# Side-chain changes in a nanobody designed against an ArsR/SmtB metalloregulator

The target was a bacterial transcription factor of the ArsR/SmtB metalloregulator family.

Target sequence: MDDKLLDELSLRAEIFKAMGHPSRLLILDTLAVGPRPVTDLANLVGDNMSTVSRHLSVLRTAGLIDSRRSANQIFYYLKVPCLPRFSACIQAEVKNRRKSRREDGSEPKCTQDCGLGGLSCQEP

Starting nanobody (VHH, 119 residues): QVQLQESGGGLVQAGGSLRLSCAASGTTISNIPMGWYRQAPGKQREWVAGINGDGLAVYADFVKGRFTISRDNAKNTVFLQMNSLKPEDTAVYYCNRAGGYDIERLGPWGKGTQVTVSS

Predicted structure:
Amino acid sequence: MDDKLLDELSLRAEIFKAMGHPSRLLILDTLAVGPRPVTDLANLVGDNMSTVSRHLSVLRTAGLIDSRRSANQIFYYLKVPCLPRFSACIQAEVKNRRKSRREDGSEPKCTQDCGLGGLSCQEP
Amino acid sequence: QVQLQESGGGLVQAGGSLRLSCAASGTTISNIPMGWYRQAPGKQREWVAGINGDGLAVYADFVKGRFTISRDNAKNTVFLQMNSLKPEDTAVYYCNRAGGYDIERLGPWGKGTQVTVSS
Repeated sequence: MDDKLLDELSLRAEIFKAMGHPSRLLILDTLAVGPRPVTDLANLVGDNMSTVSRHLSVLRTAGLIDSRRSANQIFYYLKVPCLPRFSACIQAEVKNRRKSRREDGSEPKCTQDCGLGGLSCQEP
Repeated sequence: QVQLQESGGGLVQAGGSLRLSCAASGTTISNIPMGWYRQAPGKQREWVAGINGDGLAVYADFVKGRFTISRDNAKNTVFLQMNSLKPEDTAVYYCNRAGGYDIERLGPWGKGTQVTVSS
């Protein structure tokens, strides 16, 4: 792997690392709908302001979110327009895995679209 | 070739209501967060409301409970119910993916639908 390719992959890996936390995923999913003040994000995450600010700093450094002042509040917003679609795809796969495990431990049902499905799927 | 077609605009008196529709073609928008935006003459386009695939809605502060965003994923359509309209709401209204204040990266845009609120 040449140095240029390694640099590009390393930058992309840092974006995925920034997303790799439940609180940061919740923040990203919320901002995918629209801009929010920091106090709303703190309430949503259920954590103190300093911890939420640290999460926001990680996401901003990765280029996934940014902030603006509006009136007397600081609002955060999503910078990456493709992220909501990616997140929805992953969430669909998560839901499919939970359904398969809950319904039958021995015979998973095949689901489509963004799901991975089992190797031994049966069509409905 | 994604196309977004806004409709439902018109001329209405202050205090009146309108319901906007946004139909998507060339792609499926079901489960994708979607938003409404508006642009008044001489101003930049601004975010109005957003909705995710599960129906969670978020609104700009100037809406103050007057607008309701909704979606029908089977029809690949997003709606904006606008009540208690004010002259300040006069603008061309657009739909697109939700994405916050960095709306310059959202393109492409439809032609929009004109909303005019007379006093």

The target site spanned a helix ending at Ala32 and Val33, the following loop, strand residues around Tyr77, and a helical stretch from Pro84 to Lys95. Residues are numbered sequentially along each chain, not by an antibody scheme.

Initially, binder Asn52, Val58 and Ala98 surrounded target Val33, while binder Pro33 lay against target Ala32 and Pro84. Binder Trp47 met target Gly34 and Pro35, binder Tyr101 met target Tyr77, and binder Asp54 formed a salt bridge with target Lys95.

All structures and effects on binding were computed, and none has been tested experimentally. Each step changed the best binder so far, called the reference, and was compared with it.

## 1. p.Asp102Ser

The CDR3 change p.Asp102Ser was predicted to be deleterious. Asp102 had only grazed target Tyr77, yet the serine variant could not be placed reliably on the target. So marginal a contact did not explain the loss.

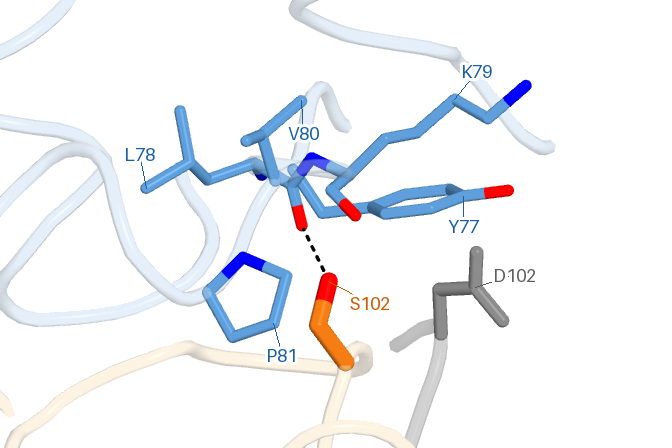
Binder p.Asp102Ser near target Tyr77 and Leu78, with the old side chain in gray, the new one in orange and target residues in blue. The close-ups each come from a single predicted structure, whose polar contacts are dashed; the text follows the consensus of the predictions, so the two can differ.

## 2. p.Gly50Asp

Predicted affinity was lower with p.Gly50Asp in CDR2. Gly50 had been just within reach of target Val33, and the variant had no dependable binding mode. A charged side chain may have been hard to accommodate beside this nonpolar residue.

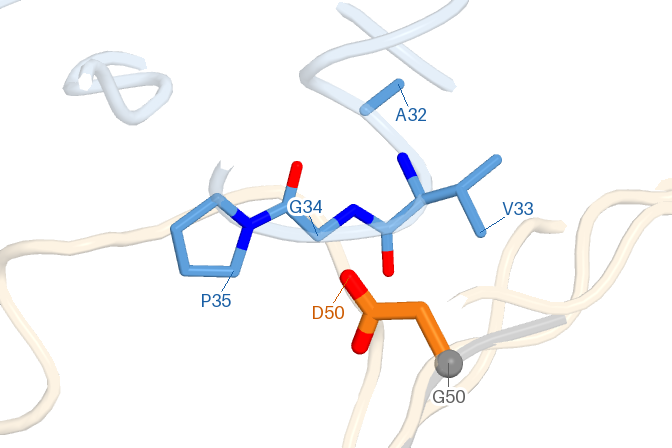
Binder p.Gly50Asp, overlaid on the reference pose, near target Val33 and Gly34.

## 3. p.Gly55Tyr

The CDR2 change p.Gly55Tyr was predicted to be beneficial, and the variant became the reference. Glycine had made no lasting contact, whereas tyrosine hydrogen-bonded to target Asp29, plausibly adding an anchor. Binder Asn52 also gained a hydrogen bond to the Asp29 backbone, and framework Trp47 exchanged contact with target Pro35 for Val33 and Arg36.

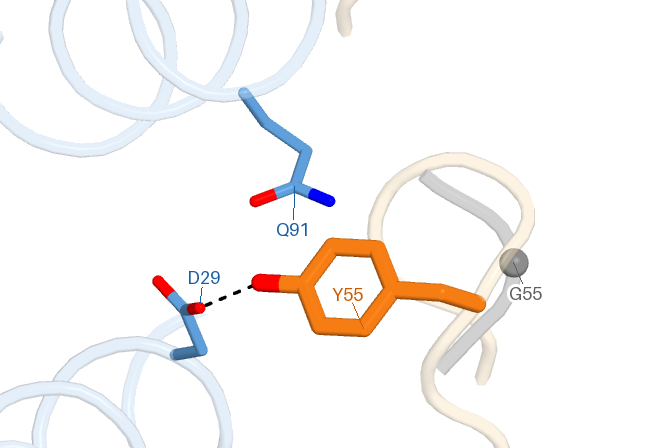
Binder p.Gly55Tyr near target Asp29 and Gln91, with the earlier binder overlaid on the new pose.

## 4. p.Ala98Ile

With p.Ala98Ile in CDR3, predicted affinity was much lower. Alanine had rested against target Val33, and no credible complex emerged with isoleucine. The space probably suited a methyl group but not a larger, branched side chain.

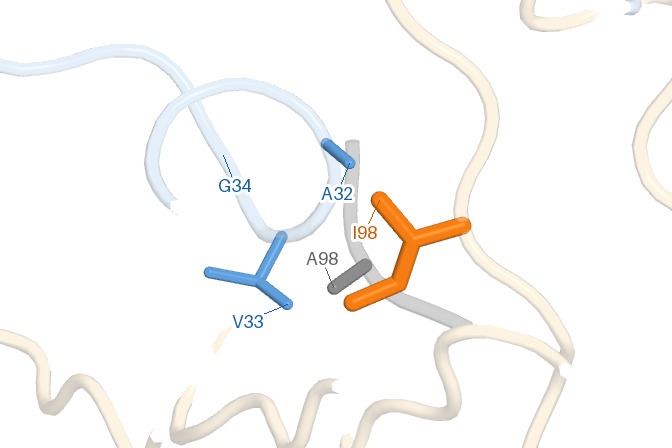
Binder p.Ala98Ile beside target Ala32, Val33 and Gly34.

## 5. p.Asp54Asn

In CDR2, p.Asp54Asn lowered predicted affinity. Asp54 had paired with target Lys95, and the variant's placement was uncertain. Because asparagine is similar in size but neutral, the result suggested that the negative charge mattered.

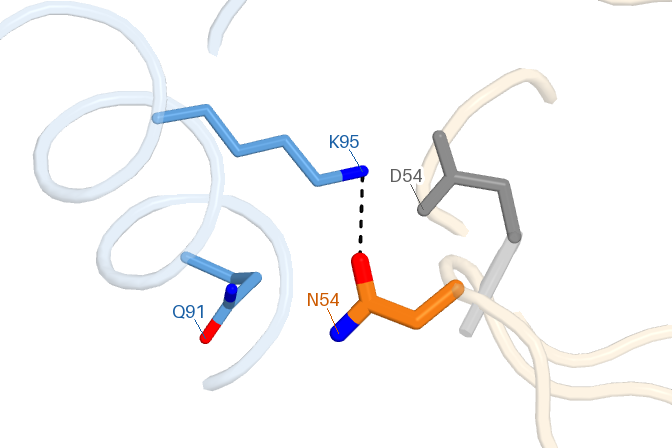
Binder p.Asp54Asn with target Gln91 and Lys95.

## 6. p.Asn52Leu + p.Asp54Glu + p.Tyr55Arg

The CDR2 combination p.Asn52Leu + p.Asp54Glu + p.Tyr55Arg was predicted to be strongly deleterious. Binder Asn52 and Tyr55 had hydrogen-bonded to target Asp29, and Asp54 had bridged to target Lys95. The variant lacked a well-defined pose. Disruption of this polar network was a plausible cause, although no single change could be blamed.

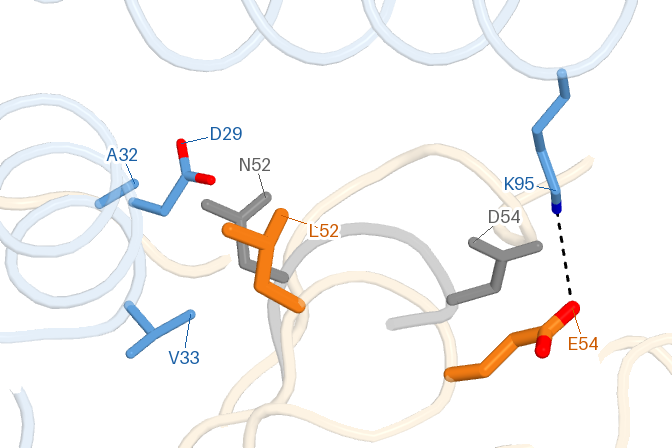
Binder p.Asn52Leu + p.Asp54Glu near target Asp29, Val33 and Lys95.

## 7. p.Leu56Val + p.Val58Arg + p.Tyr101Thr

Predicted affinity was far lower for p.Leu56Val + p.Val58Arg + p.Tyr101Thr. Binder Leu56 had lain against target Asp29 and Thr30, with Val58 skimming Thr30. Binder Tyr101 had contacted target Pro35, Arg68 and Tyr77 and hydrogen-bonded to Arg68. No reliable complex was obtained, and the effects of shortening side chains and adding a charge could not be separated.

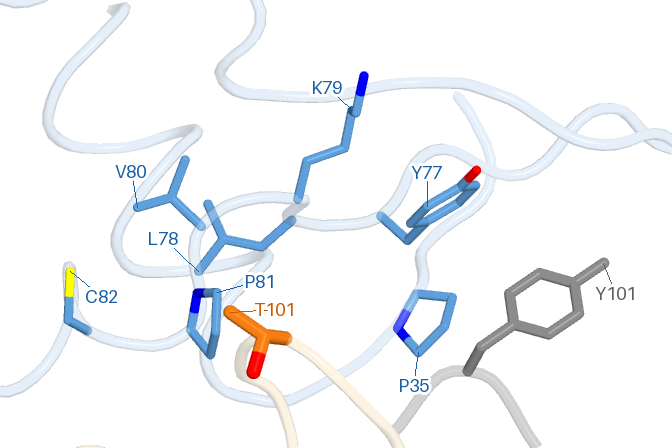
Binder p.Tyr101Thr, overlaid on the reference pose, near target Pro35 and Tyr77.

## 8. p.Tyr101Gln

The change p.Tyr101Gln was predicted to be neutral and was not kept. Glutamine gave up the tyrosine's packing against target Pro35 and Arg68, but still met Tyr77 and made a backbone hydrogen bond to Arg68. An aromatic ring therefore seemed dispensable here.

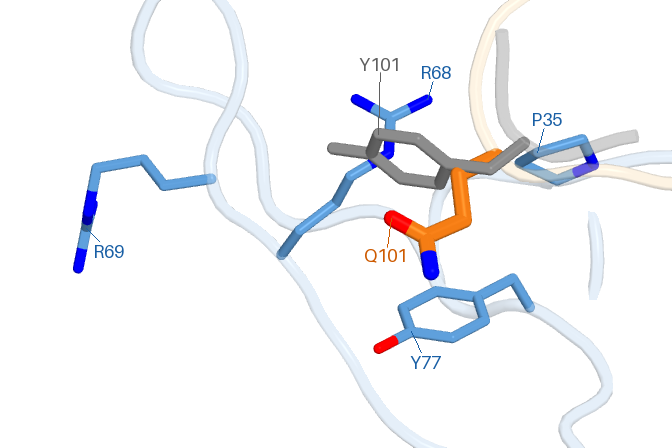
Binder p.Tyr101Gln among target Pro35, Arg68 and Tyr77.

## 9. p.Asp102Phe

Predicted affinity was higher with p.Asp102Phe, which joined Tyr55 in the reference. Aspartate had no persistent contact at this stage, whereas phenylalanine nestled among target Pro35, Arg68, Phe75 and Tyr77. The pose shifted: binder Glu104 gained a salt bridge with Arg68, and binder Tyr101 no longer lay against that arginine. The ring probably covered a largely nonpolar patch that the small serine of step 1 could not.

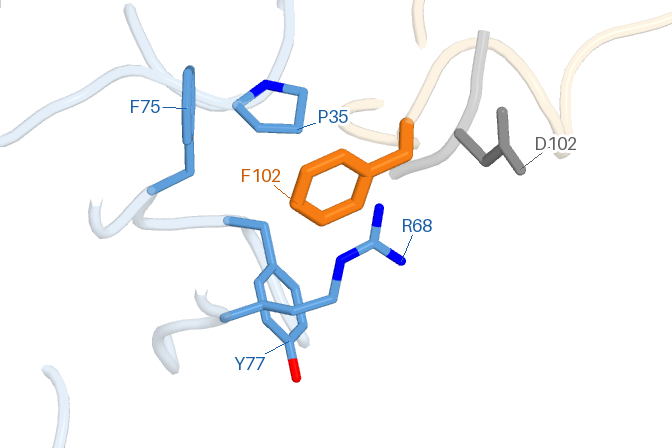
Binder p.Asp102Phe with target Pro35, Arg68, Phe75 and Tyr77.

## 10. p.Asn52Tyr

The change p.Asn52Tyr was predicted to be deleterious. Tyrosine replaced a hydrogen bond to the target Asp29 backbone with bonds to the backbones of Pro84 and Ala88, and lay against Asp29, Ala32 and Pro84. Meanwhile, binder Leu56 lost contact with target Leu26. The losses may have outweighed the gains, but the contacts alone did not account for the outcome.

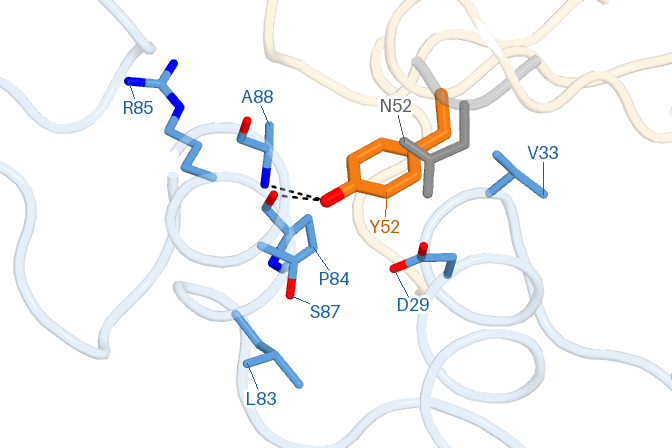
Binder p.Asn52Tyr near target Asp29, Pro84 and Ala88.

## 11. p.Leu56Ile

Much lower predicted affinity followed p.Leu56Ile. Both isomers contacted target Leu26, Asp29 and Thr30, and binder Asn52 even gained packing against Asp29. Isoleucine branches closer to the backbone than leucine, but nothing in the contacts explained so large a decline.

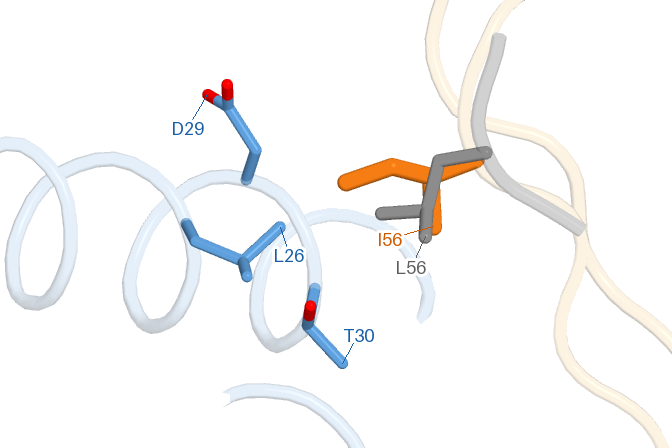
Binder p.Leu56Ile beside target Leu26, Asp29 and Thr30.

## 12. p.Leu56Asn + p.Gly100Phe + p.Phe102Gln

Together, p.Leu56Asn + p.Gly100Phe + p.Phe102Gln were predicted to be highly deleterious. Binder Leu56 had covered the target helix around Asp29, Phe102 had occupied the patch around target Phe75, and Gly100 had shared a main-chain hydrogen bond with target Ala32. The variant could not be positioned with confidence. Lost nonpolar contact, crowding at position 100, or both could have been responsible.

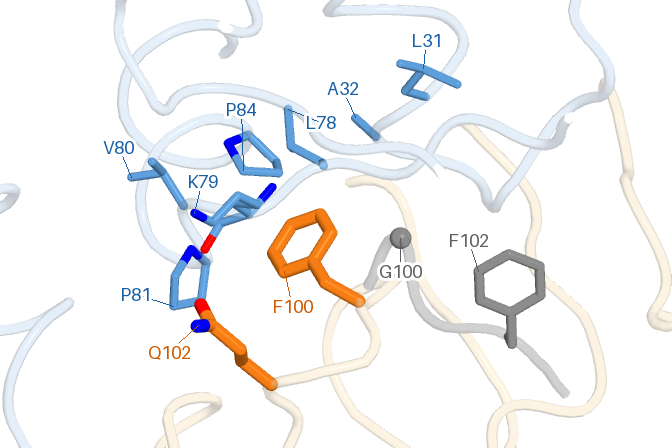
Binder p.Gly100Phe + p.Phe102Gln near target Ala32, Leu78 and Pro81.

## 13. p.Gly99Asn

Predicted affinity was essentially unchanged by p.Gly99Asn in CDR3, and the reference stood. Glycine's main-chain hydrogen bond with target Ala32 gave way to glancing contacts with Ala32, Leu78 and Pro81. That particular bond appeared not to be essential.

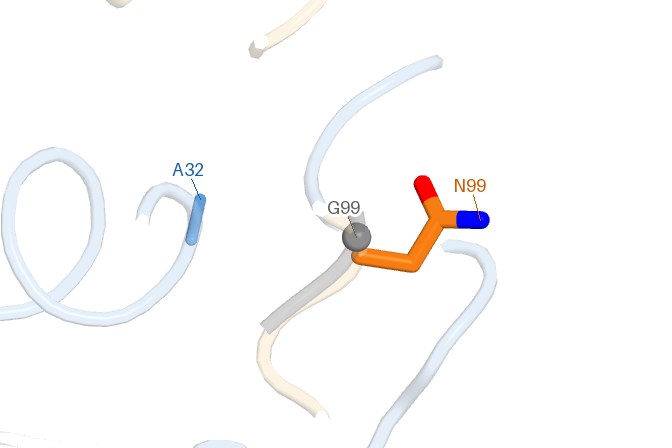
Binder p.Gly99Asn next to target Ala32.

## 14. p.Gly50Thr + p.Ile51Ser + p.Phe102Ser

The variant p.Gly50Thr + p.Ile51Ser + p.Phe102Ser had far lower predicted affinity. Binder Gly50 and Ile51 had only brushed target Val33, while Phe102 had engaged target Pro35, Arg68, Phe75 and Tyr77. No trustworthy pose remained. Removal of the ring was a plausible contributor, but the CDR2 changes might also have disturbed the fit.

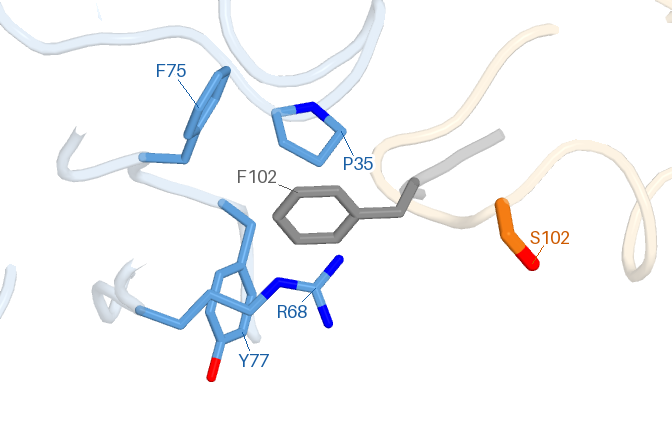
Binder p.Phe102Ser with target Pro35, Arg68, Phe75 and Tyr77.

## 15. p.Asn52Tyr + p.Leu56Ile + p.Val58Leu

The combination p.Asn52Tyr + p.Leu56Ile + p.Val58Leu was predicted to be beneficial, and all three changes entered the reference. Tyr52 made the same contacts as in step 10. Ile56 kept target Asp29 but left Leu26 and Thr30 for Val33. Leu58 reached target Val33 and Leu44, where valine had merely skirted Thr30 and Arg36. Binder Ile32, Pro33 and Tyr55 gained contacts with target Arg85, Val33 and Leu26, respectively, while binder Trp47 lost Val33.

Tyr52 and Ile56 had each been predicted to be deleterious alone, so their effects depended on context. The side chains may have repacked jointly around Val33, but Leu58 was never tried alone and its share was unknown.

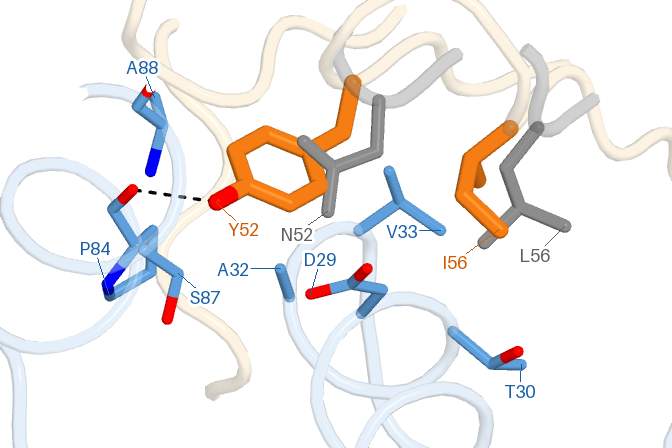
Binder p.Asn52Tyr + p.Leu56Ile near target Asp29, Val33 and Pro84.

## 16. p.Tyr52Ala + p.Gly100Asn + p.Phe102Pro

A strongly deleterious effect was predicted for p.Tyr52Ala + p.Gly100Asn + p.Phe102Pro. Ala52 lost the hydrogen bonds to target Pro84 and Ala88 and made only faint contacts. Asn100 met target Tyr77 but lacked glycine's main-chain bonds with Ala32 and Leu78, and Pro102 had no stable partner. The contacts gained by binder Ile32, Pro33 and Tyr55 also vanished. New ones, from binder Ile56 to target Thr30 and binder Gly99 to target Val33, apparently could not offset these widespread losses.

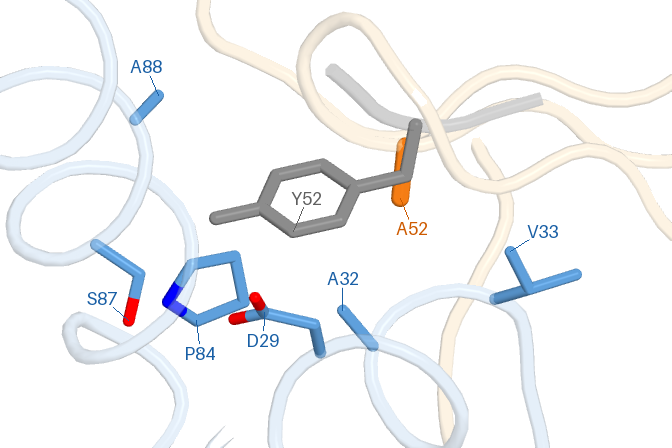
Binder p.Tyr52Ala near target Asp29, Ala32, Pro84 and Ala88.

## 17. p.Ser30Arg

In CDR1, p.Ser30Arg was predicted to be neutral and was not carried forward. Serine had made no consistent contact, while arginine reached target Gln112. This peripheral contact seemed to add little.

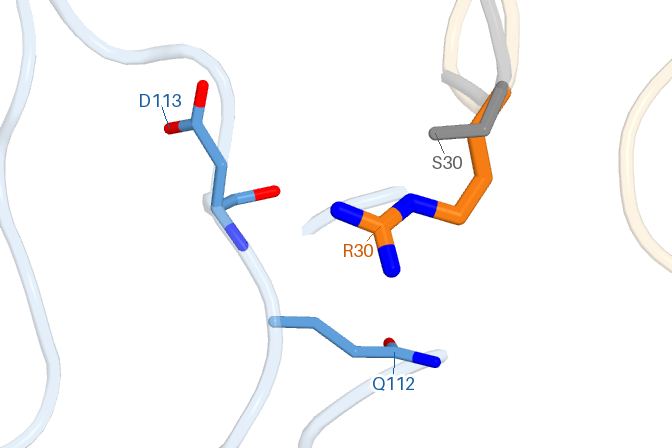
Binder p.Ser30Arg with target Gln112 and Asp113.

## 18. p.Asn31His + p.Asp54Asn + p.Glu104Trp

With p.Asn31His + p.Asp54Asn + p.Glu104Trp, predicted affinity was lower. His31 preserved the hydrogen bond to the target Asp113 backbone and added contacts with Ala88 and Cys114. Binder Asn54 and Tyr52 formed hydrogen bonds with target Gln91, and Trp104 lay against target Arg68. However, the salt bridges to Lys95 and Arg68 were gone. Their loss was a reasonable explanation, consistent with step 5, although the changes were not separated here.

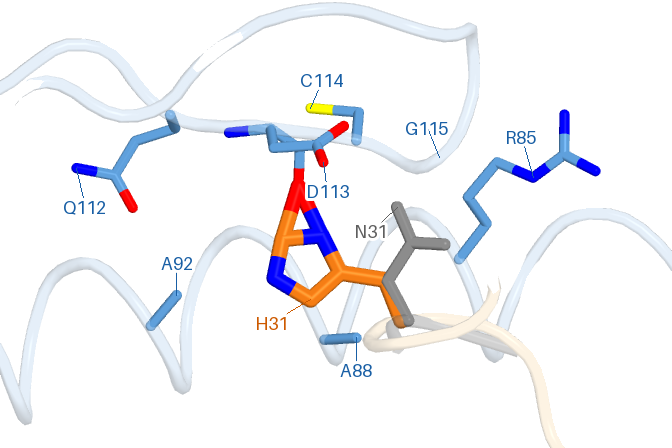
Binder p.Asn31His near target Ala88, Asp113 and Cys114.

## Final design and target preferences

The best design was that of step 15, carrying p.Asn52Tyr + p.Gly55Tyr + p.Leu56Ile + p.Val58Leu + p.Asp102Phe. Its predicted affinity was much higher than that of the starting nanobody, and its interface was modeled with confidence.

Final sequence: QVQLQESGGGLVQAGGSLRLSCAASGTTISNIPMGWYRQAPGKQREWVAGIYGDYIALYADFVKGRFTISRDNAKNTVFLQMNSLKPEDTAVYYCNRAGGYFIERLGPWGKGTQVTVSS

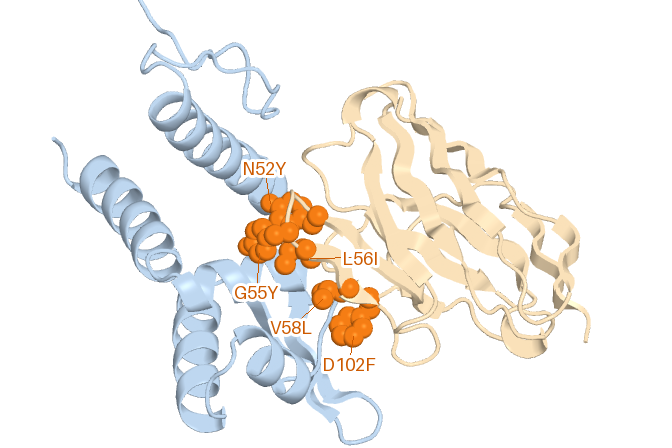
The final complex, with the target in pale blue, the binder in pale orange and side chains that differ from the start as orange spheres.

The predictions favored a close nonpolar fit around target Val33, supplied by binder Pro33, Ile56, Leu58 and a small Ala98. Tyr55 hydrogen-bonded to target Asp29, and Tyr52 spanned the target helices carrying Asp29 and Pro84. Tyr52 and Ile56 were favored only as a set with Leu58.

In CDR3, the predictions favored an aromatic ring at position 102, against target Pro35, Arg68, Phe75 and Tyr77. Gly100 supplied main-chain hydrogen bonds, and acidic residues at binder positions 54 and 104 paired with target Lys95 and Arg68. Of these three, only Asp54 was supported by an isolated change. Positions 30, 99 and 101 each tolerated a substitution without predicted gain.

The predictions disfavored branched bulk at position 98, aspartate at 50, loss of the charge at 54 and a small polar residue at 102. They also cautioned against judging a change by added contacts or chemical similarity alone, since the fit of CDR2 side chains depended on their neighbors.